# Shaping a minibinder for a phosphopantetheinyl transferase

A lone tryptophan sits among the many charged and polar residues of this site on a 4'-phosphopantetheinyl transferase family protein from unclassified Nocardioides. All structures and effects on binding described here were computed, not measured.

Target sequence: MQPVVRFERVSGPGDLARLSEVERARHARLRSPEARDAYVAAHLLVRDVLGELAGEPLGIAQRCDDCGKDDHGAPYVDGRADLFVSLSHSHDWVAAMAAGAPCGIDVQVVSNVPDRALTERELDAAGDDQVLRNRLWARKEALIKAGAARLDDLGTLDVLAPRSGLDDWNGPDPHVVGAWAVLG

Starting binder, 69 residues: MTKREKLRRMLTELQDAGAIGEKVPLYGISEMTPDEILASPDLDFYVFILYHALNDNDLDRSEYNIFED

Predicted structure:
Amino acid sequence: MQPVVRFERVSGPGDLARLSEVERARHARLRSPEARDAYVAAHLLVRDVLGELAGEPLGIAQRCDDCGKDDHGAPYVDGRADLFVSLSHSHDWVAAMAAGAPCGIDVQVVSNVPDRALTERELDAAGDDQVLRNRLWARKEALIKAGAARLDDLGTLDVLAPRSGLDDWNGPDPHVVGAWAVLG
Amino acid sequence: MTKREKLRRMLTELQDAGAIGEKVPLYGISEMTPDEILASPDLDFYVFILYHALNDNDLDRSEYNIFED
Repeated sequence: MQPVVRFERVSGPGDLARLSEVERARHARLRSPEARDAYVAAHLLVRDVLGELAGEPLGIAQRCDDCGKDDHGAPYVDGRADLFVSLSHSHDWVAAMAAGAPCGIDVQVVSNVPDRALTERELDAAGDDQVLRNRLWARKEALIKAGAARLDDLGTLDVLAPRSGLDDWNGPDPHVVGAWAVLG
Repeated sequence: MTKREKLRRMLTELQDAGAIGEKVPLYGISEMTPDEILASPDLDFYVFILYHALNDNDLDRSEYNIFED
């Protein structure tokens, strides 16, 4: 099953009616217009890519692995344990994917990635190049979201070299980077 | 807002949302408490990690600009 992967720029307020009651309540608690628009756009985009993959519209829910609440955390496809989704947002960029195996996606508007988020080899290669640092961070986030790595692994998880199931996204803006991963 | 103030507020928001418990399972801290994180000399790392944790938990991070000193 070929994954469906999409990155896009937020183009305005989205259709809140397509979100669940839980998602609308979370949206209402966001303070900034940018955060509200990105939340809606990401949560709609994940539904769009899931519907494309499945050939039918399907519901999305969330569960936090740490607290068990359903108003945040990793998204999943309600009633379809064979289908996997992931979403991400950063400023006015959003990303989502759907796959037949565990997956993770990340989009990053370039920021200051500290040395401690990278391995020694990654630091040697990237130096002060924050675009490359953010590329490496997005790759690590995609793997963590997919369940292939943990945040504890940042100092030993080396993503400098290409690896199977991990791909970069290169968009029109050189200061926005992304990555996505499919396990198996 | 200072880095320490940002860190304190981000930790509070994550706790209030139920996104973290008594301890924060972060790289290299072996589930440190919020107070231990706030006392750390490595503020840049923890501000960065929590800034992303807010985002991953659909919490508003627009007030926590991590690009300025």

The binder's third helix met that tryptophan, target W137, with loops making contacts on either side. Each step mutated the baseline, the best design so far, and was compared with it. Residues belong to the binder unless marked as the target's.

## The third helix and its flanking loops

Step 1 combined D44F, F48M and D60W. In the third helix, D44 grazed target P114, and F48 lay against target N112, V113, P114 and W137. Loop residue D60 hydrogen-bonded to the backbone of target R31 and S32. The set was predicted to impair binding severely. No reliable complex emerged, leaving the cause unclear.

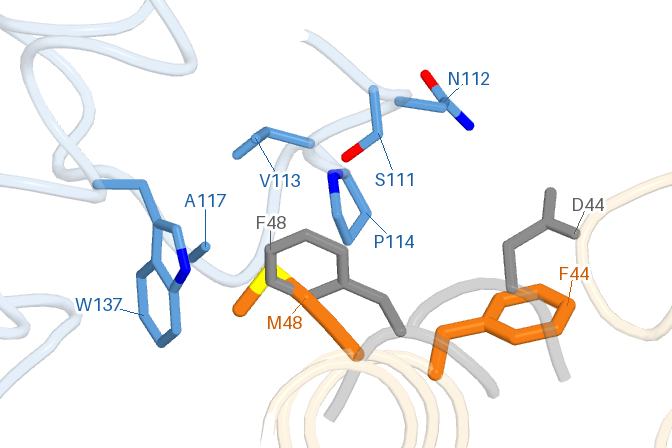
F48M and D44F near target V113, P114 and W137, with old side chains gray, new ones orange and target residues blue. Each close-up shows one of several predicted models, with close polar atoms joined by dashes; a bond that most other predictions lack is treated as absent in the text.

Step 2 brought E13K, L59V and E63Y. E13, in the first helix, and loop residue E63 formed salt bridges with target R31, while L59 brushed target R26 and L30. Predicted binding was impaired. V59 kept its light contacts, but both bridges vanished, suggesting that the arginine preferred acidic partners.

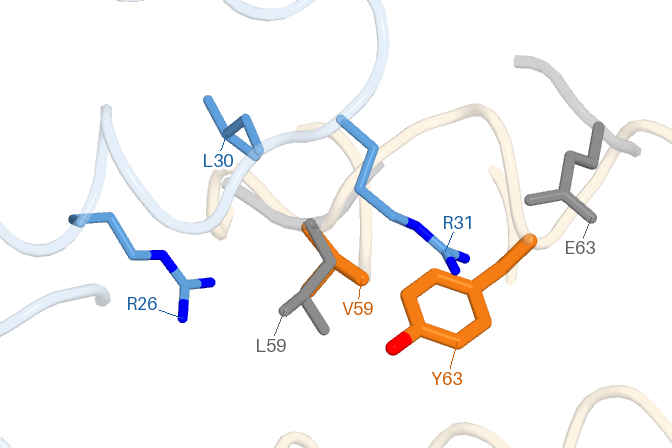
L59V and E63Y beside target R26, L30 and R31.

Step 3 introduced Y27K, P34I and F67N. In the loops, Y27 rested on target D152 and L154, and F67 on target S111; P34, in the second helix, had no lasting contact. This combination was predicted to improve binding and became the baseline. K27 formed a salt bridge with target E141 and a backbone hydrogen bond with target L151. N67 and I66 hydrogen-bonded to target N112, while I34 stayed clear. Lysine's long, positively tipped chain plausibly suited the glutamate, though no mutation was tested alone.

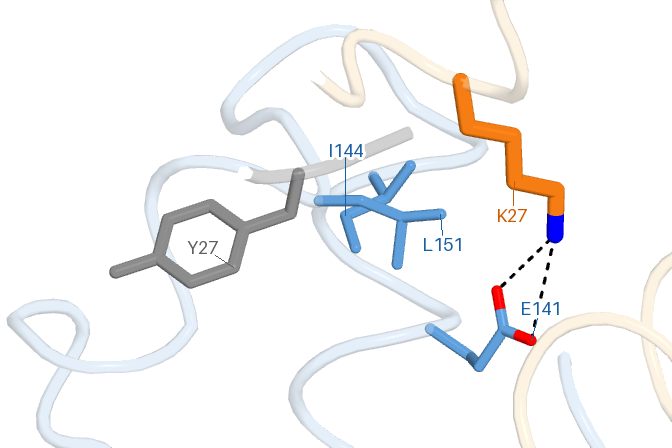
Y27K with target E141, I144 and L151, the old binder overlaid on the new pose.

Step 4 tried S30N, F45V and D60Y. Loop residue S30 skimmed target D152, helical F45 leaned on target R116 and L154, and D60 hydrogen-bonded to target R31 and S32. A large impairment of binding was predicted. The model found no dependable pose; valine may have been too short, or tyrosine too bulky.

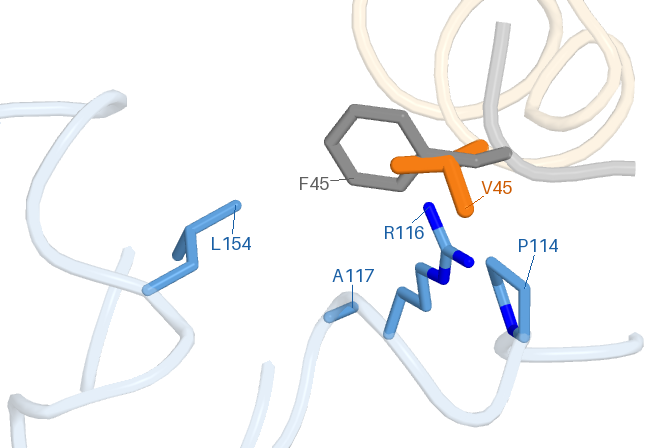
F45V near target P114, R116, A117 and L154.

Step 5 paired R9Q, at a first-helix position without stable contact, with H52N, where the histidine lay against target W137. The pair was predicted to impair binding. Q9 remained uninvolved, and N52 gained hydrogen bonds to target Q108 and W137, but the backbone bonds of K27 and I66 disappeared. New hydrogen bonds apparently did not repay losses elsewhere.

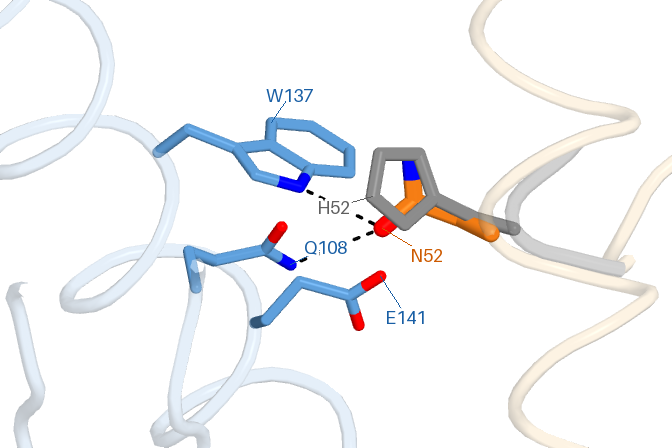
H52N with target Q108, W137 and E141.

## The loops facing the target's arginines and histidines

Step 6 made three loop mutations, L26A, D60F and I66M. L26 grazed target D66 and L151, D60 held the target's R31–S32 backbone, and I66 contacted target S111 and N112. Predicted binding was greatly impaired. A26 only brushed target L151, F60 only target R26, and M66 lost contact. Phenylalanine cannot accept hydrogen bonds as aspartate does, which probably contributed.

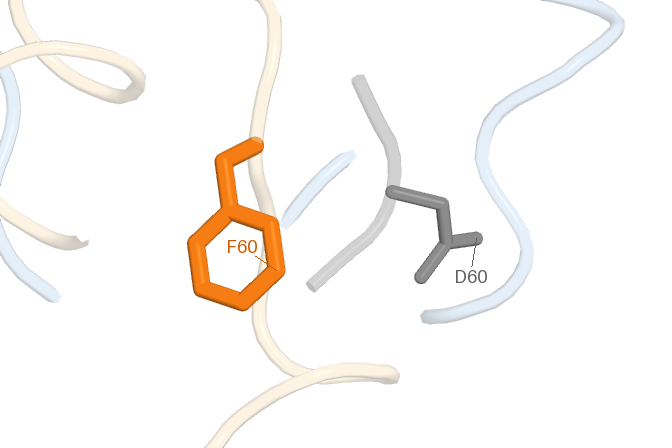
D60F, with the old binder overlaid on the new pose and no target residue close enough to draw.

Step 7 combined E13R, A17I and R61K. E13 paired with target R31, the backbone of first-helix A17 bonded to target K69, and loop residue R61 skimmed target H89 and S90. These were predicted to impair binding. I17 lost the backbone bond, K61 remained peripheral, and R13 put a positive charge beside target R31, likely turning attraction into repulsion.

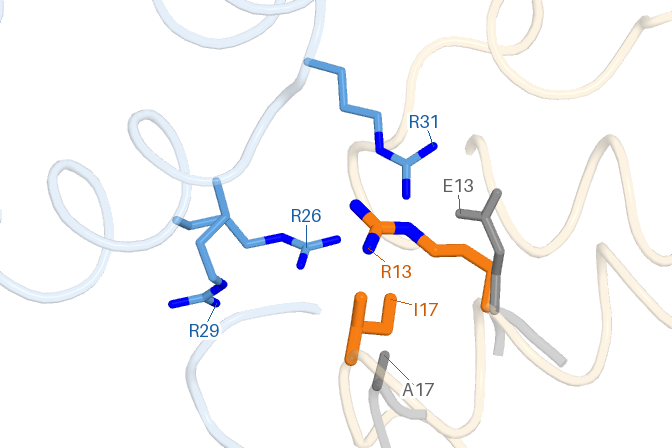
A17I and E13R near target R26, R29 and R31.

Step 8 changed the third helix's end with N55L and N57Q. N55 hydrogen-bonded to target H89, including its backbone, and N57 to target H72. The prediction was impaired binding. Q57 preserved its contacts, whereas L55 could only rest against target H89, pointing to the missing amide as the likelier cause.

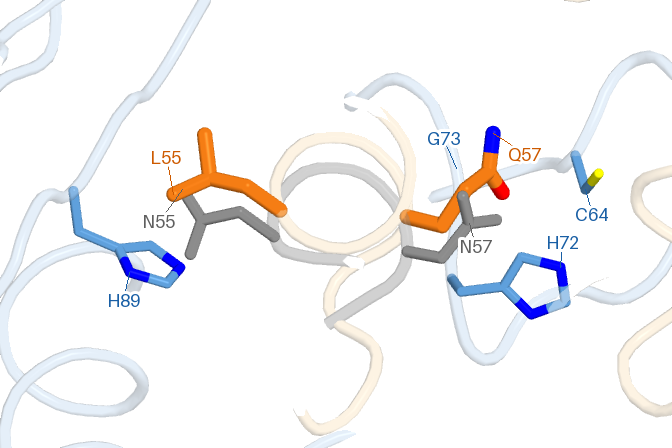
N57Q and N55L beside target H72 and H89.

Step 9 tested P25H, N55G and N67F. Loop residue P25 brushed target D66, N55 bonded to target H89, and N67 contacted target S111 and N112. Together they were predicted to impair binding. H25 remained marginal, G55 lost the hydrogen bonds, and F67 disengaged. Removing the two amides may have loosened both polar patches.

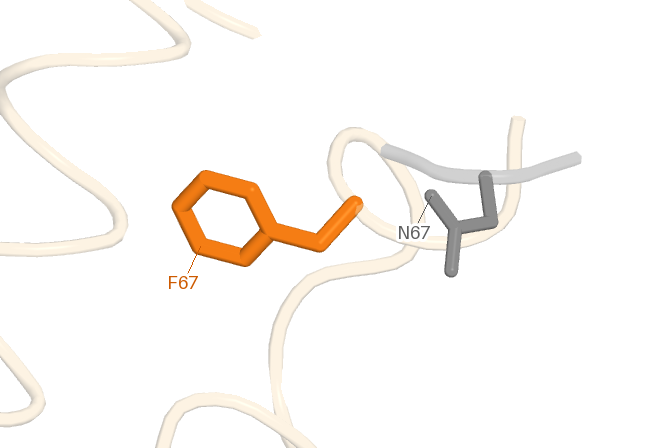
N67F, with the old binder overlaid on the new pose and no target residue within drawing range.

Step 10 applied P25L, I49R and N55I. P25 lay at the edge of target D66, helical I49 against target L151, and N55 at target H89. Binding was predicted to be sharply impaired. Without a credible pose, one could only suspect the charge placed by a leucine and the renewed loss of N55's amide.

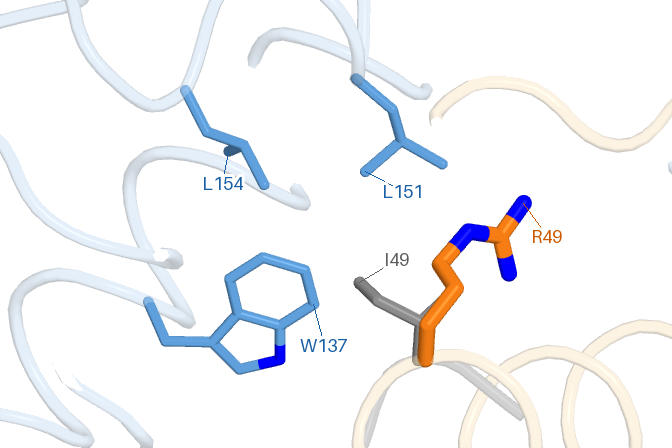
I49R near target W137, L151 and L154.

Step 11 comprised D44S, D60K and E63P. D44 and E63 lightly contacted target P114 and R31, respectively, while D60 bonded to target R31 and S32. This too was predicted to impair binding severely. No pose was trustworthy, though lysine would be a poor partner for backbone NH groups beside an arginine.

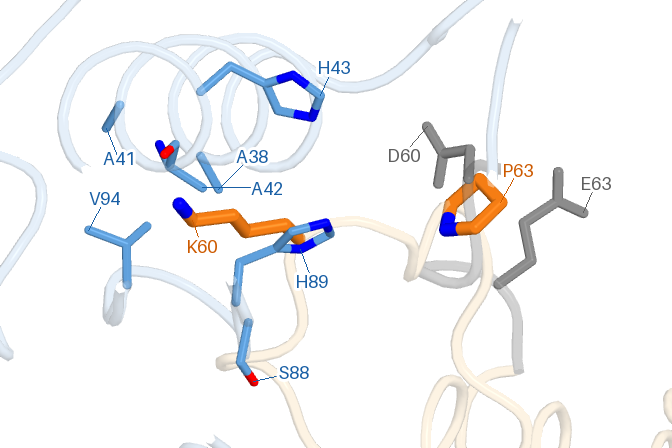
D60K and E63P near target H43, S88 and H89, the variant overlaid on the earlier design's pose.

## The target's R116 and L151 patch and the outer loops

Step 12 joined S30P with F45T. S30 skimmed target D152, and F45 covered target R116 and L154. The computed result was a large impairment of binding. P30 made no lasting contact, T45 merely grazed target P114 and R116, and K27 lost its backbone bond. Threonine probably offered too little surface, although proline may also have distorted its loop.

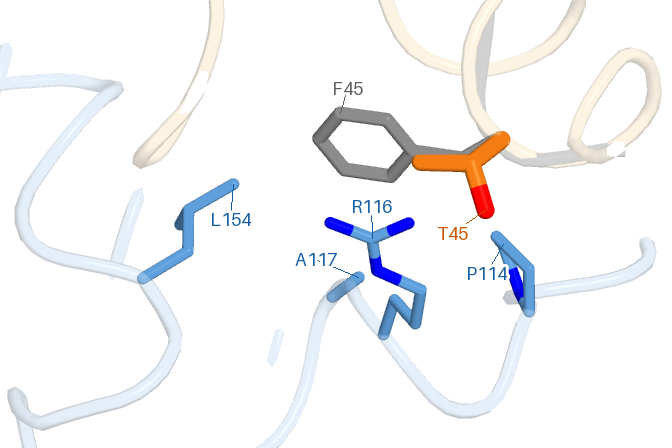
F45T with target P114, R116, A117 and L154.

Step 13 combined P25H, F45Y and N67S. P25 brushed target D66, F45 lay on target R116 and L154, and N67 met target S111 and N112. The trio was predicted to improve binding and became the baseline. Y45 kept a ring against target R116, H25 and S67 made only light contacts, and F48 reached target A117. G28 replaced K27 in bonding to target L151's backbone. These small shifts did not clearly explain the gain.

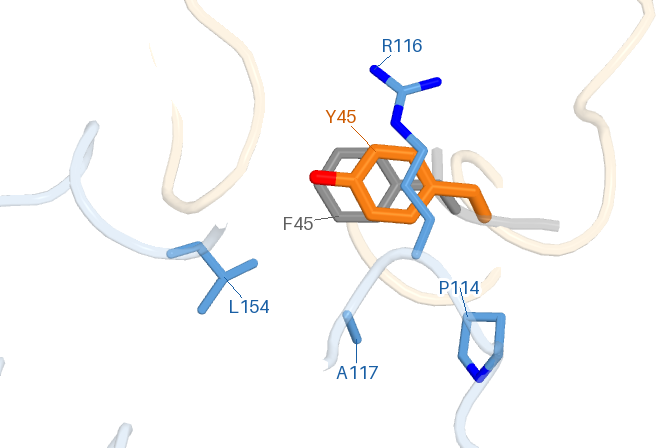
F45Y with target P114, R116, A117 and L154.

Step 14 tried D60E and E63W. D60 hydrogen-bonded to the target's R31–S32 backbone, and E63 formed a salt bridge with target R31. Predicted binding was strongly impaired. E60 only grazed target R31, W63 lost contact, and E13's bridge also broke. Charge alone seemed insufficient at position 60, where aspartate's shorter reach may have mattered, though E63W shared the suspicion.

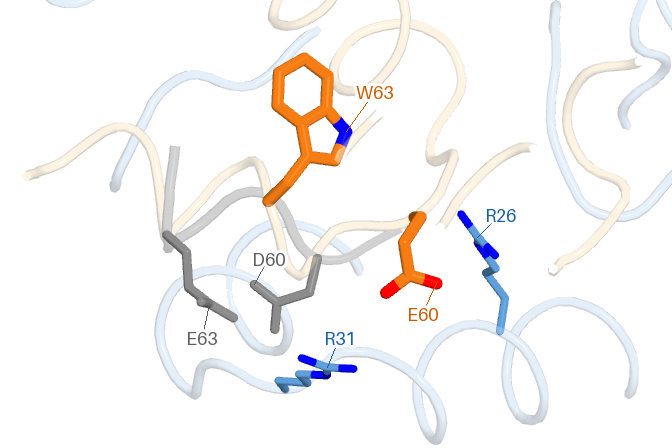
D60E and E63W near target R26 and R31, the old binder overlaid on the new pose.

Step 15 made the loop mutations A19V and I29M. A19 had no persistent contact, and I29 skimmed target D152. They were predicted to improve binding, giving a new baseline. V19 brushed target D66, C67 and H72, while M29 settled against target L151. K27 gained backbone bonds to target D66 and L151, and S30 bonded to target D152. Flexible, nonpolar methionine may have seated the whole loop better.

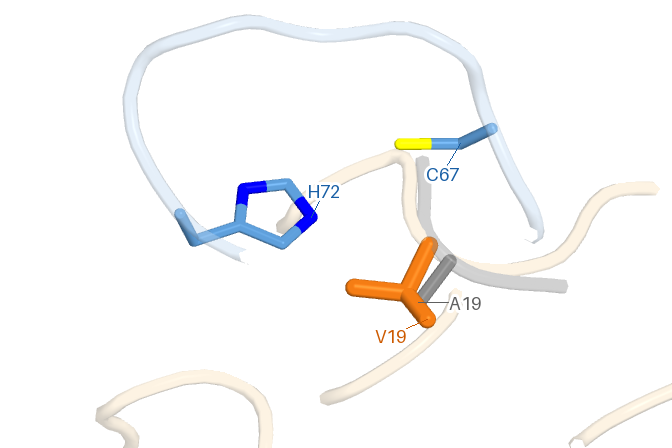
A19V beside target C67 and H72.

Step 16 paired S30N with Y46D. S30 hydrogen-bonded to target D152, and helical Y46 to target R116. A large impairment of binding was predicted. Neither replacement held a contact, and K27 left target I144 and L151. Despite its charge, aspartate was perhaps too short to reach the arginine.

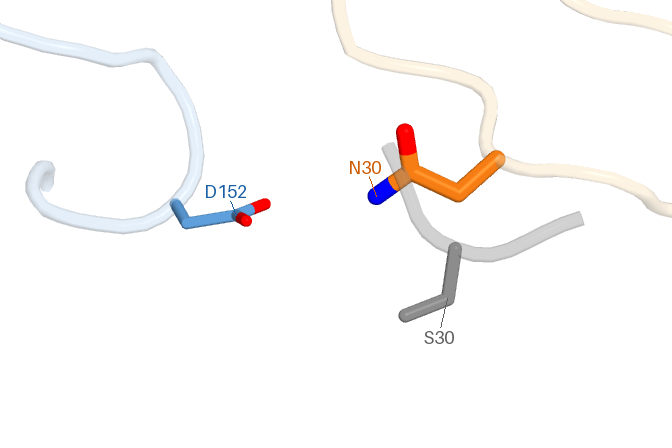
S30N near target D152, the old binder overlaid on the new pose.

Step 17 tested Y46R and S67W. Y46 bonded to target R116, while S67 skimmed target V110, S111 and N112. These were predicted to impair binding greatly. Both new residues lost contact, and M29 left target L151. Arginine lacked tyrosine's ring and hydroxyl, and may have been repelled by target R116.

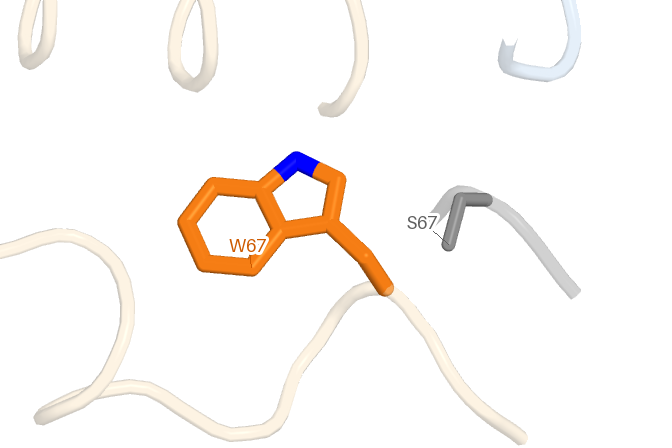
S67W, with the old binder overlaid on the new pose and no target residue near enough to show.

Step 18 altered the same contacts, Y46 at target R116 and S67 along target V110–N112, with Y46N and S67G. Predicted binding was again severely impaired. Neither residue engaged the target, and K27's salt bridge broke. Acidic, basic and neutral replacements had all lost the bond to target R116, suggesting a need for tyrosine's shape and reach.

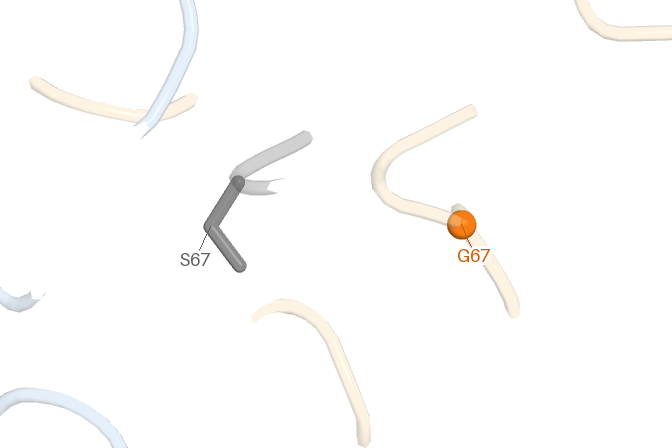
S67G, with the old binder overlaid on the new pose and no target residue in drawing range.

## The whole interface

The best design came from step 15 and carried A19V, P25H, Y27K, I29M, P34I, F45Y and F67S. It was predicted to bind far better than the start, with a confidently modelled interface.

Final binder: MTKREKLRRMLTELQDAGVIGEKVHLKGMSEMTIDEILASPDLDYYVFILYHALNDNDLDRSEYNISED

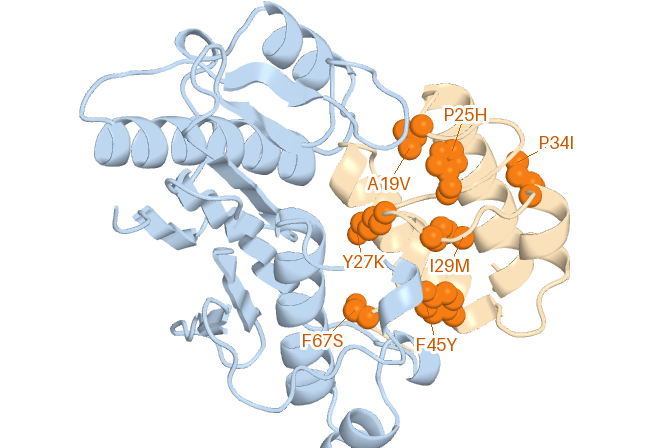
The final complex, with the target pale blue, the binder pale orange and side chains that differ from the start as orange spheres.

Since mutations always came in groups, the preferences at single positions remained inferences. The predictions favored an aromatic third helix: a ring at position 45 and tyrosine at 46 for target R116, with F48 and H52 against target W137. They also favored nonpolar M29 and I49 at target L151, lysine at 27 for target E141, and a small serine at 30 for target D152. Polar anchors completed the interface, with N55 at target H89, N57 at target H72, and D60 at the target's R31–S32 backbone.

Every set that replaced D60 or Y46 was predicted to impair binding greatly, even with glutamate at 60. The predictions also argued against shrinking position 45, removing N55's amide, and placing positive charge beside target R31 or R116.